# Substitutions in an antibody Fv against the YcgL domain protein CPS_3517

The starting design is an antibody Fv modelled against the YcgL domain-containing protein CPS_3517 from Colwellia psychrerythraea. Every structure here is predicted, and every binding outcome is inferred from those predictions rather than measured.

Target: MLCAIYKSARKAQTYLFVNKRDDFSSVPEGLMKTFGTPNLVTLINLATKDKLAMADLEKVKKNLIEKGFYLQLPPPQEDLLKEHKAAMAAEKEQGEL

Starting design: VH: QVQLVQSGAEVKKPGASVKVSCKASGYTFTLYDTHWVRQAPGQGLEWMGYIDDKSGEAKYHQNFKDRVTMTRDTSISTAYMELSRLRSDDTAVYYCARLLMIGVVEIGFDYWGQGTTVTVSS VL: DIVMSQSPSSLSASVGDRVTITCKSSQSVYDSRAGLNLLAWYQQKPGKSPKLLIYWADTRESGVPDRFSGSGSGTDFTLTISSLQPEDFATYYCQQLYRGITFGQGTKLEIK

In silico complex, binder last:
């Protein structure tokens, strides 16, 4: 299973994986607009990998099979991640309408 | 062929419990969060909670957290929702659905079970 | 919870009409990390499970006819059916997935 990895020119540490080099036809137009110019980073064969350094390999494979693309966001900053998780937990536990 | 098949209709008395099953096929069950949504007769959709795909940990909406238990058996690709201390206003169709994500970004519920009618009557 | 309010609650229209359904959220559902609005639209026919039509506010799910389109951002969203067909008789729900999950109350579309 081959894929091409592109880096966003507009969003730091943001990567887009597609099934074929230079083929973004499966990527929603709205996502391509916010992603900006895709800059090729590498071509990889997912079938020969046990894991990826920055992404969950099995979730990458499933997105590529089911939708034809995968989006990797930058790692969250520690404090922002804690605030996000706390907000989600509070809203779910409170159940406010 | 992705499919979620739920257990059959149930009739219960107030104070009883019900456990609805949701069997997944055609996809890797442990790669998707499974959510539960209910719909009272003539009403809209109400989210109840979900089971995390990786950890199997459940999270519940506040309205249900004291009465609902969500579990799964990964060996048979099946999720369960149990609602206890049933009341007449728990009469509804109960759905399971899988959440589709791109990376960590939510898309929506792309596949739903057929629904399980639970009737609570005295 | 982020409250999702749909308008109208019901409407009747004829085959071939253009119809619009609006959805307003009590808070922004824009995810700045992804640059996307985490809003979906579903169609539900009587006795059936909901069907995903639109995600990320404006992206059509696979297999959904191109007469269905979504638009909007932040708190204000619209589902449009450009030329109503007999099979479009259904109830339509918006859904936010930005903080927790909540649905709009639904819009019932009846075809004359």
């Amino acid at each position: 299973m081959l894929c091409a990895i592109y880096k966003s020119a507009r969003k730091a540490q943001t990567y887009l994986f597609v099934n074929k080099r230079d083929d973004f036809s499966s990527v929603p137009e709205g996502l391509m607009k916010t992603f900006g110019t895709p800059n090729l980073v590498t071509l990889i064969n997912l079938a020969t990998k046990d894991k990826l350094a920055m992404a969950d390999l099995e979730k990458v494979k499933k997105n590529l099979i089911e939708k034809g693309f995968y989006l990797q966001l930058p790692p969250p900053q520690e404090d922002l991640l804690k605030e996000h998780k706390a907000a989600m937990a509070a809203e779910k536990e409170q159940g406010e309408l | 062929q992705v499919q979620l098949v739920q257990s059959g209709a149930e009739v219960k008395k107030p104070g009883a419990s019900v456990k609805v099953s949701c069997k997944a096929s055609g996809y890797t069950f442990t790669l998707y969060d499974t959510h539960w949504v209910r719909q009272a007769p003539g009403q809209g959709l109400e989210w109840m909670g979900y089971i995390d795909d990786k950890s199997g940990e459940a999270k519940y909406h506040q309205n249900f957290k004291d009465r609902v238990t969500m579990t799964r058996d990964t060996s048979i690709s099946t999720a369960y929702m149990e609602l206890s201390r049933l009341r007449s206003d728990d009469t509804a169709v109960y759905y399971c659905a899988r959440l589709l994500m791109i990376g960590v970004v939510e898309i929506g519920f792309d596949y739903w079970g057929q629904g399980t009618t639970v009737t609570v009557s005295s | 919870d982020i409250v999702m309010s749909q308008s109208p609650s019901s409407l009747s229209a004829s085959v071939g009409d253009r119809v619009t359904i609006t959805c307003k959220s009590s808070q922004s559902v824009y995810d700045s990390r992804a640059g996307l609005n985490l809003l979906a639209w579903y169609q539900q026919k009587p006795g059936k499970s909901p069907k995903l039509l639109i995600y990320w506010a404006d992206t059509r799910e696979s297999g959904v006819p191109d007469r269905f389109s979504g638009s909007g951002s932040g708190t204000d969203f619209t589902l449009t059916i450009s030329s109503l067909q007999p099979e479009d008789f259904a109830t339509y729900y918006c859904q936010q997935l930005y903080r927790g999950i909540t649905f709009g109350q639904g819009t019932k579309l009846e075809i004359k």

Numbering is sequential along each chain. Binder residues carry VH or VL, and unprefixed residues belong to the target.

CDR-H3 sits at the centre, where VH I102 rests against N63, K67, F69, Y70 and L71, and the backbones of VH M101 and VH G103 hydrogen-bond to N63. Salt bridges join VH D53 to K59, VH R98 to E66 and VL E61 to K67. VL W56 covers P28 and F69, while CDR-L1 reaches K11, L31 and L73. Each round alters the parent, meaning the best design so far.

## Round 1: VH F109L and VL R99N

In this double mutant, predicted binding is probably diminished. VH position 109 makes no stable target contact with either side chain, and VL R99N gives up only a graze of A87. The smaller leucine may support CDR-H3 differently, but the contacts offer no clear cause. The parent stays.

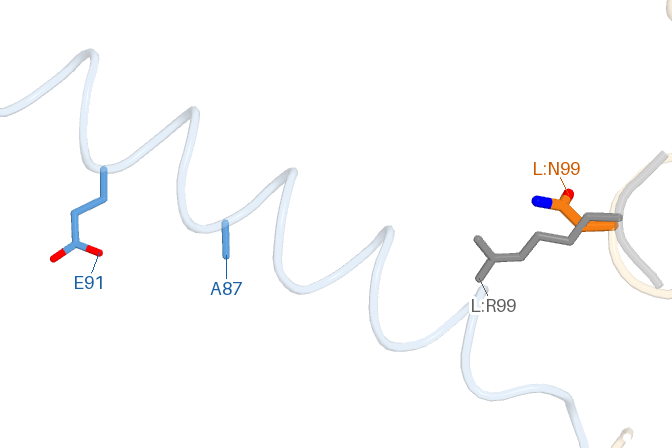
VL R99N near target A87 and E91, with the old side chain gray, the new one orange and target residues blue. These views use one predicted model apiece and draw its polar contacts as dashes; only those that persist from model to model count as bonds in the text.

## Round 2: VL R99N

Binding after VL R99N alone is predicted to be about the same. The pose shifts, adding VL R33 contacts with P74 and P76 while losing those of VH L31 with E58 and VH D53 with K59. The substitution is not kept, and its neutrality suggests that VH F109L contributes to the probable loss in round 1.

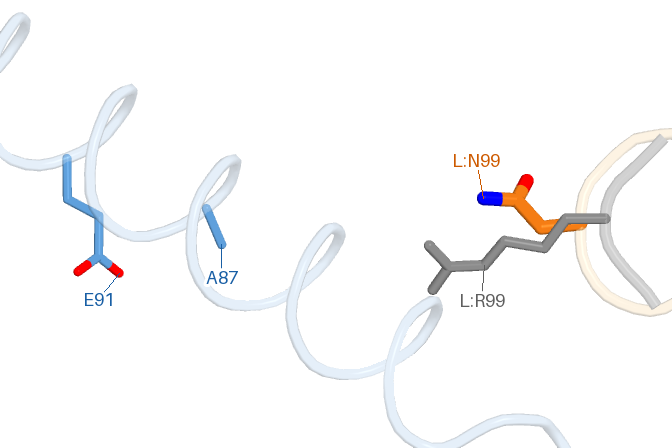
VL R99N with target A87 and E91.

## Round 3: VL W56N and VL T59I

This pair sharply reduces modelled target engagement. In the parent both residues lie against P28, and the tryptophan also covers F69; the variant cannot be placed reliably and is dropped. Losing a broad aromatic face on two rings is a plausible cause, although neither substitution is tested alone.

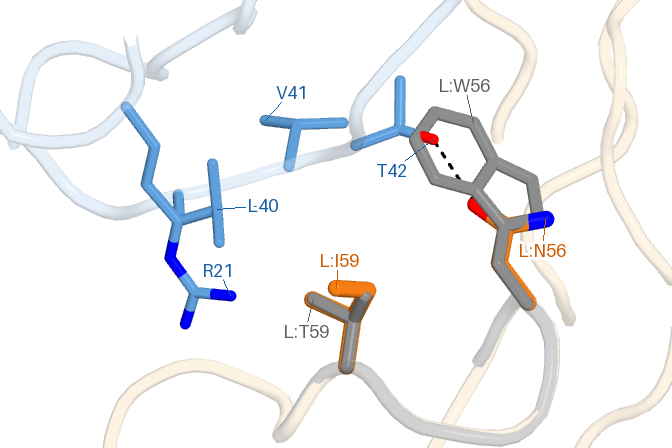
VL W56N and VL T59I with target R21, L40, V41 and T42, the old binder laid onto the new pose.

## Round 4: VH I102Y

The VH I102Y variant loses much of its predicted affinity. Isoleucine nestles among N63, K67 and the stretch from F69 to L71, whereas tyrosine yields no dependable pose. The site probably suits a compact hydrophobic group better than a long ring with a polar tip. Isoleucine stays.

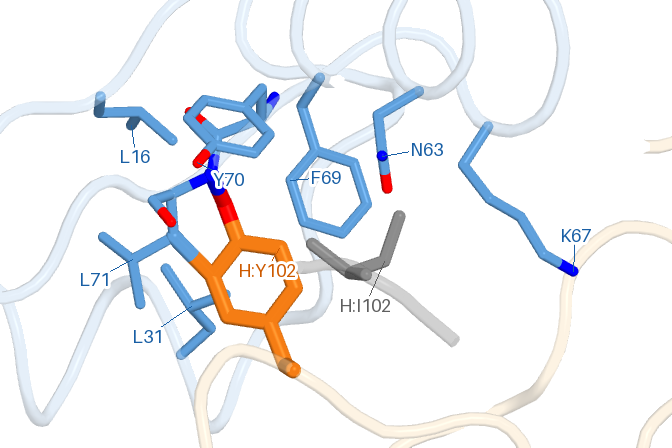
VH I102Y among target N63, K67, F69, Y70 and L71.

## Round 5: VL A34D

In mutant VL A34D, computed binding is greatly diminished. Alanine just brushes K11, L31, T34 and L73, and with aspartate the model finds no convincing arrangement. A carboxylate may be costly to strip of water beside this partly hydrophobic surface. The parent is unchanged.

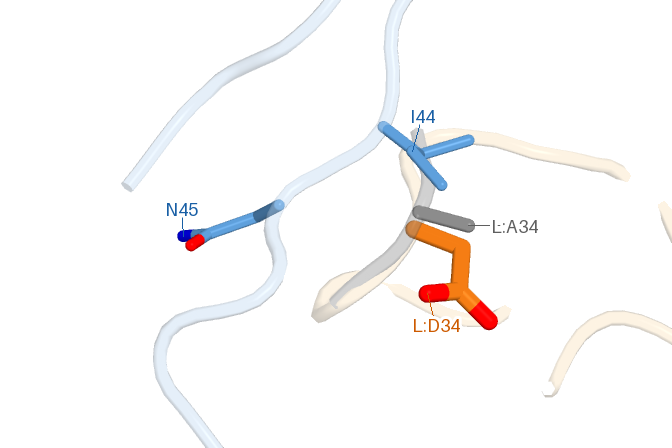
VL A34D with target I44 and N45, the old binder laid onto the new pose.

## Round 6: VH E106P and VL R99N

Binding after this pair is predicted to be stronger. VL N99 now lies against K92, VL R33 leaves L73, and VH position 106 has no lasting target contact before or after. Because VL R99N alone is neutral, the gain points to the proline, by itself or in combination, perhaps through stiffening CDR-H3. Both substitutions enter the parent.

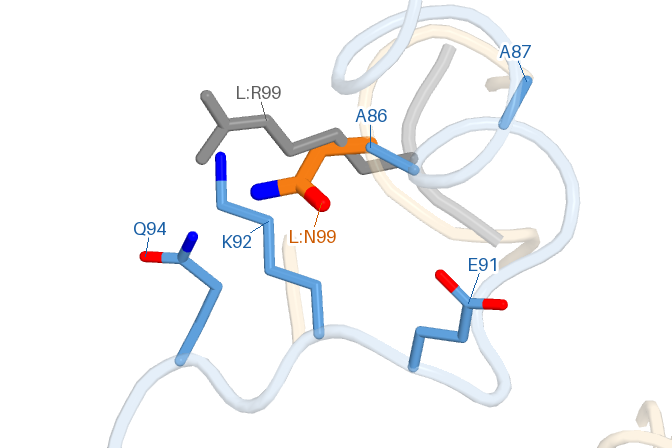
VL R99N with target A87, E91, K92 and Q94.

## Round 7: VH D52W and VL N99L

These substitutions reduce predicted engagement. In the current parent VH D52 forms a salt bridge with K85, but tryptophan finds no stable partner, and the neighbouring bridge from VH D53 to K59 also goes. VL position 99 moves from K92 to E93. The lost charge pairs may outweigh new contacts with Q94 and G95. Neither substitution is kept.

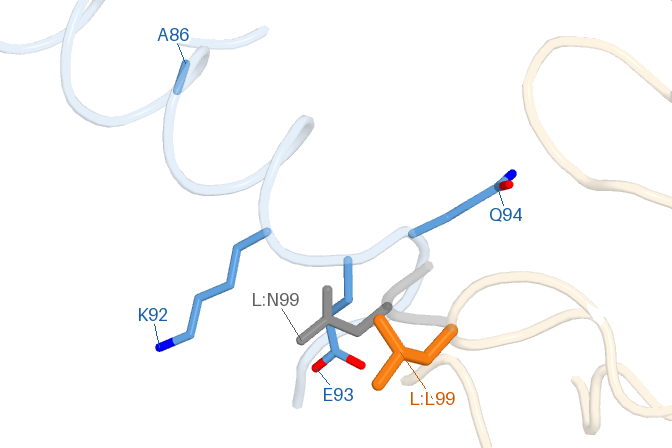
VL N99L with target A86, K92, E93 and Q94.

## Round 8: VL N99T

The VL N99T variant roughly keeps its predicted affinity. Threonine gives up the contact with K92, while VL R33 regains L73 and VH L31 loses a backbone hydrogen bond to K62. Touching K92 therefore seems dispensable. The parent retains asparagine.

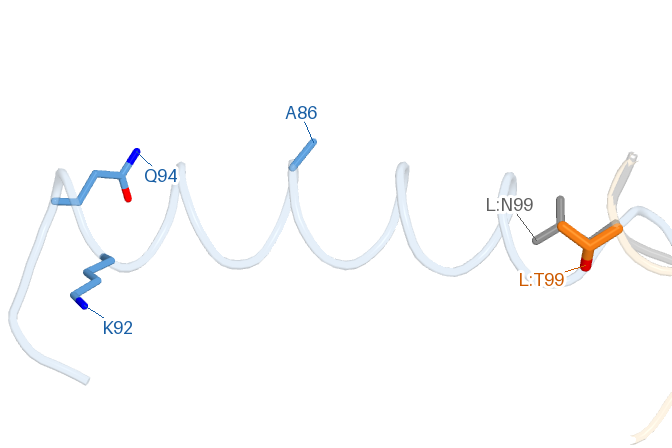
VL N99T with target A86, K92 and Q94.

## Round 9: VL G100F

In mutant VL G100F, modelled binding is preserved. Glycine skims A87, M88 and A89, whereas phenylalanine lies against E91, Q94 and G95. VH K65 also reaches E96 and L97, though VH L100 leaves K67. Extra contact with the target's C-terminal tail brings no net benefit, so glycine stays.

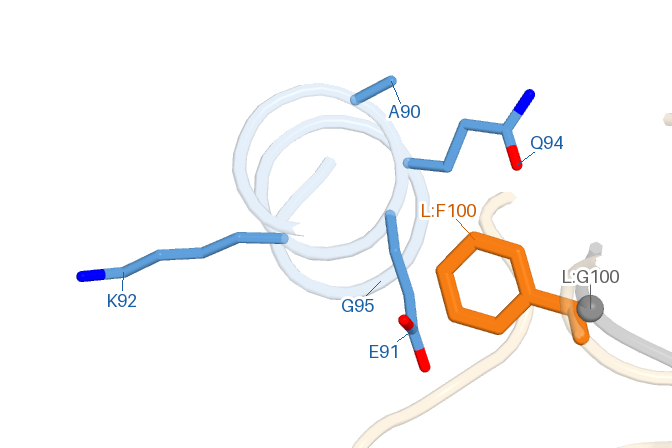
VL G100F with target E91, Q94 and G95, the old binder laid onto the new pose.

## Round 10: VH Y32E and VL A34N

Binding after this pair is expected to be far weaker. The glutamate gains a salt bridge with K62 but loses tyrosine's hydrogen bond to E66, and VL N34 only grazes L31 and T34. In the shifted pose, VH R98 approaches the similarly charged K62 and VH D53 parts from K59. Either substitution could be responsible, and both are dropped.

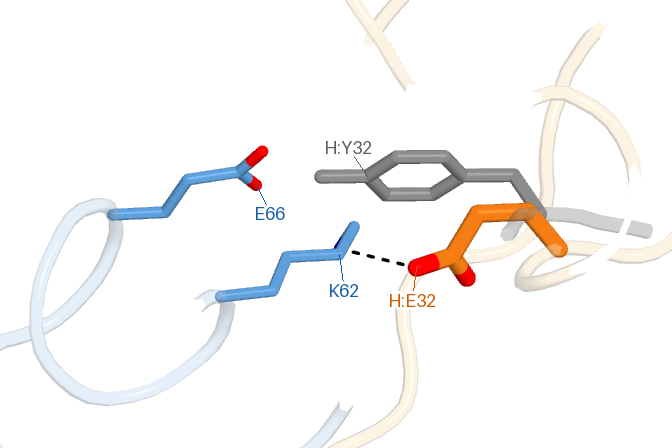
VH Y32E with target K62 and E66.

## Round 11: VH L100Q and VH V104T

Together these improve computed engagement. VH L100 simply rests against K67; glutamine keeps that contact and adds hydrogen bonds to K62 and E66. An amide can both donate and accept, which plausibly suits a helix face bearing both charges. VH V104 lies against L73 and H84, whereas threonine only skims L73. The new bonds are an attractive explanation, but the substitutions are not separated. Both carry forward.

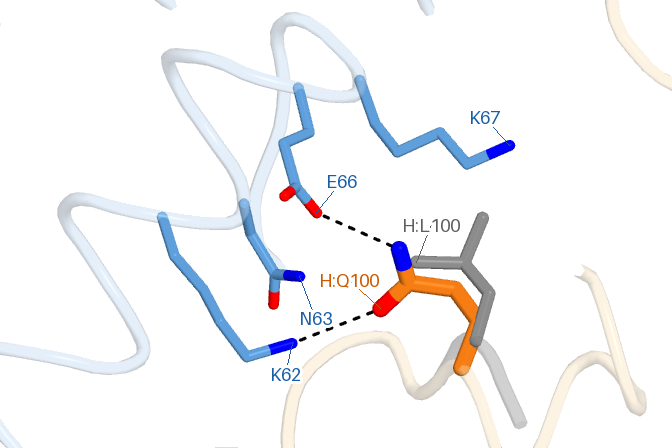
VH L100Q with target K62, N63, E66 and K67.

## Round 12: VL T59A

The VL T59A variant gains a little predicted affinity. Alanine still meets P28, and VL Y55 now joins it, perhaps because the smaller side chain lets the proline settle against the ring. The shift has possible costs: VH Q100 leaves K67, and VH D110 nears the likewise negative E66. This variant becomes the parent.

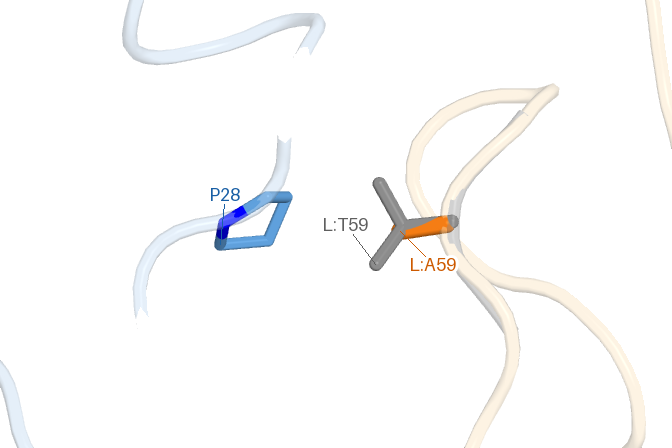
VL T59A with target P28, the old binder laid onto the new pose.

## Round 13: VH H35F and VL N99K

In this double mutant, predicted binding is preserved. Neither position holds the target steadily in the current parent; afterwards phenylalanine brushes L81 and lysine rests on M88. VH D33 pairs with K82 but approaches D79, and VH K54 loses a salt bridge with D56. Gains and losses appear to cancel, and the parent stays.

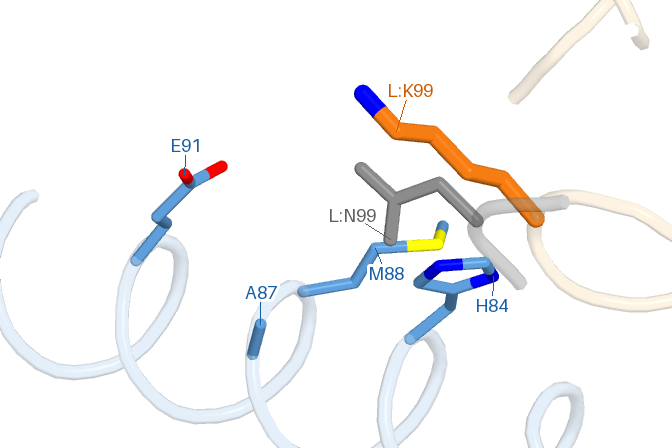
VL N99K with target H84, A87, M88 and E91.

## Round 14: VH G103W and VL Y55E

Binding after these substitutions is modelled as much weaker. In the parent, the glycine backbone bonds to N63 and the tyrosine lies on P28; the variant has no trustworthy pose. Tryptophan may crowd CDR-H3, and glutamate may suit the nonpolar proline poorly, but their effects cannot be told apart. Neither is kept.

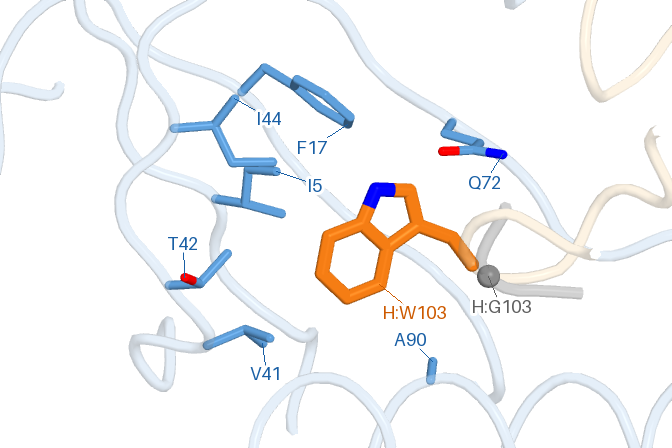
VH G103W and VL Y55E with target I5, F17, V41 and Q72, the old binder laid onto the new pose.

## Round 15: VL N99R

With VL N99R, predicted engagement is comparable to the parent's. Where asparagine has no stable partner, arginine forms a salt bridge with E91, hydrogen-bonds with K92 and Q94, and rests against E93. The bridge from VH K54 to D56 is lost. Again, more contact with the tail brings no net gain, possibly because that segment is mobile. Asparagine stays.

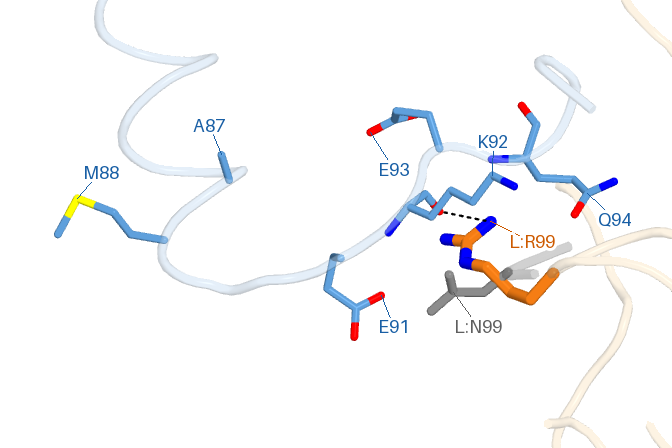
VL N99R with target E91, K92, E93 and Q94.

## Round 16: VL A34Q

The VL A34Q variant suffers a large loss of predicted affinity. Glutamine presses on L73, which alanine only brushes, but the pose moves: VL S32 loses K11, VH I102 loses N63 and VH K54 loses D56. Aspartate, asparagine (in a pair) and glutamine all fare badly here, suggesting that size or polarity matters beyond charge alone. Alanine stays.

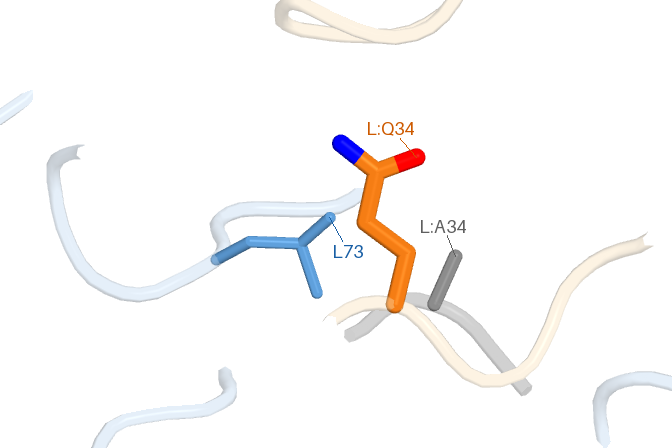
VL A34Q with target L73.

## The resulting design and what the target wants

The best design is the round 12 variant, carrying VH L100Q, VH V104T, VH E106P, VL T59A and VL R99N. Its interface is modelled with confidence, and its predicted binding is far better than the starting design's.

Final design: VH: QVQLVQSGAEVKKPGASVKVSCKASGYTFTLYDTHWVRQAPGQGLEWMGYIDDKSGEAKYHQNFKDRVTMTRDTSISTAYMELSRLRSDDTAVYYCARLQMIGTVPIGFDYWGQGTTVTVSS VL: DIVMSQSPSSLSASVGDRVTITCKSSQSVYDSRAGLNLLAWYQQKPGKSPKLLIYWADARESGVPDRFSGSGSGTDFTLTISSLQPEDFATYYCQQLYNGITFGQGTKLEIK

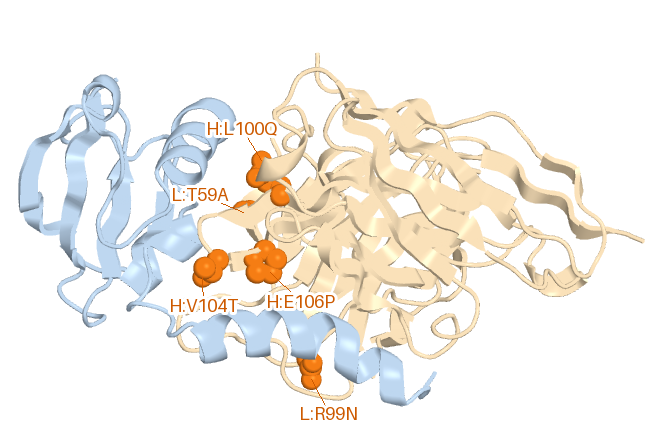
The whole final complex, with the target pale blue, the binder pale orange and side chains that differ from the start as orange spheres.

The predictions favor a compact hydrophobic residue at VH 102 against F69, Y70 and L71, flanked by backbone hydrogen bonds to N63 from VH M101 and VH G103. The target's charged helix is best met by polar partners: VH Y32 and VH Q100 for hydrogen bonds, and VH D53, VH R98 and VL E61 for salt bridges. Proline at VH 106 may help indirectly.

Around P28, the models favor aromatic rings at VL 55 and VL 56, with a slight preference for alanine at VL 59. They argue against larger polar residues at VL 34, tyrosine at VH 102 and, less certainly, bulk at VH 103. VL 99 and VL 100 tolerate change, but their added contacts with the target's tail bring no clear predicted benefit.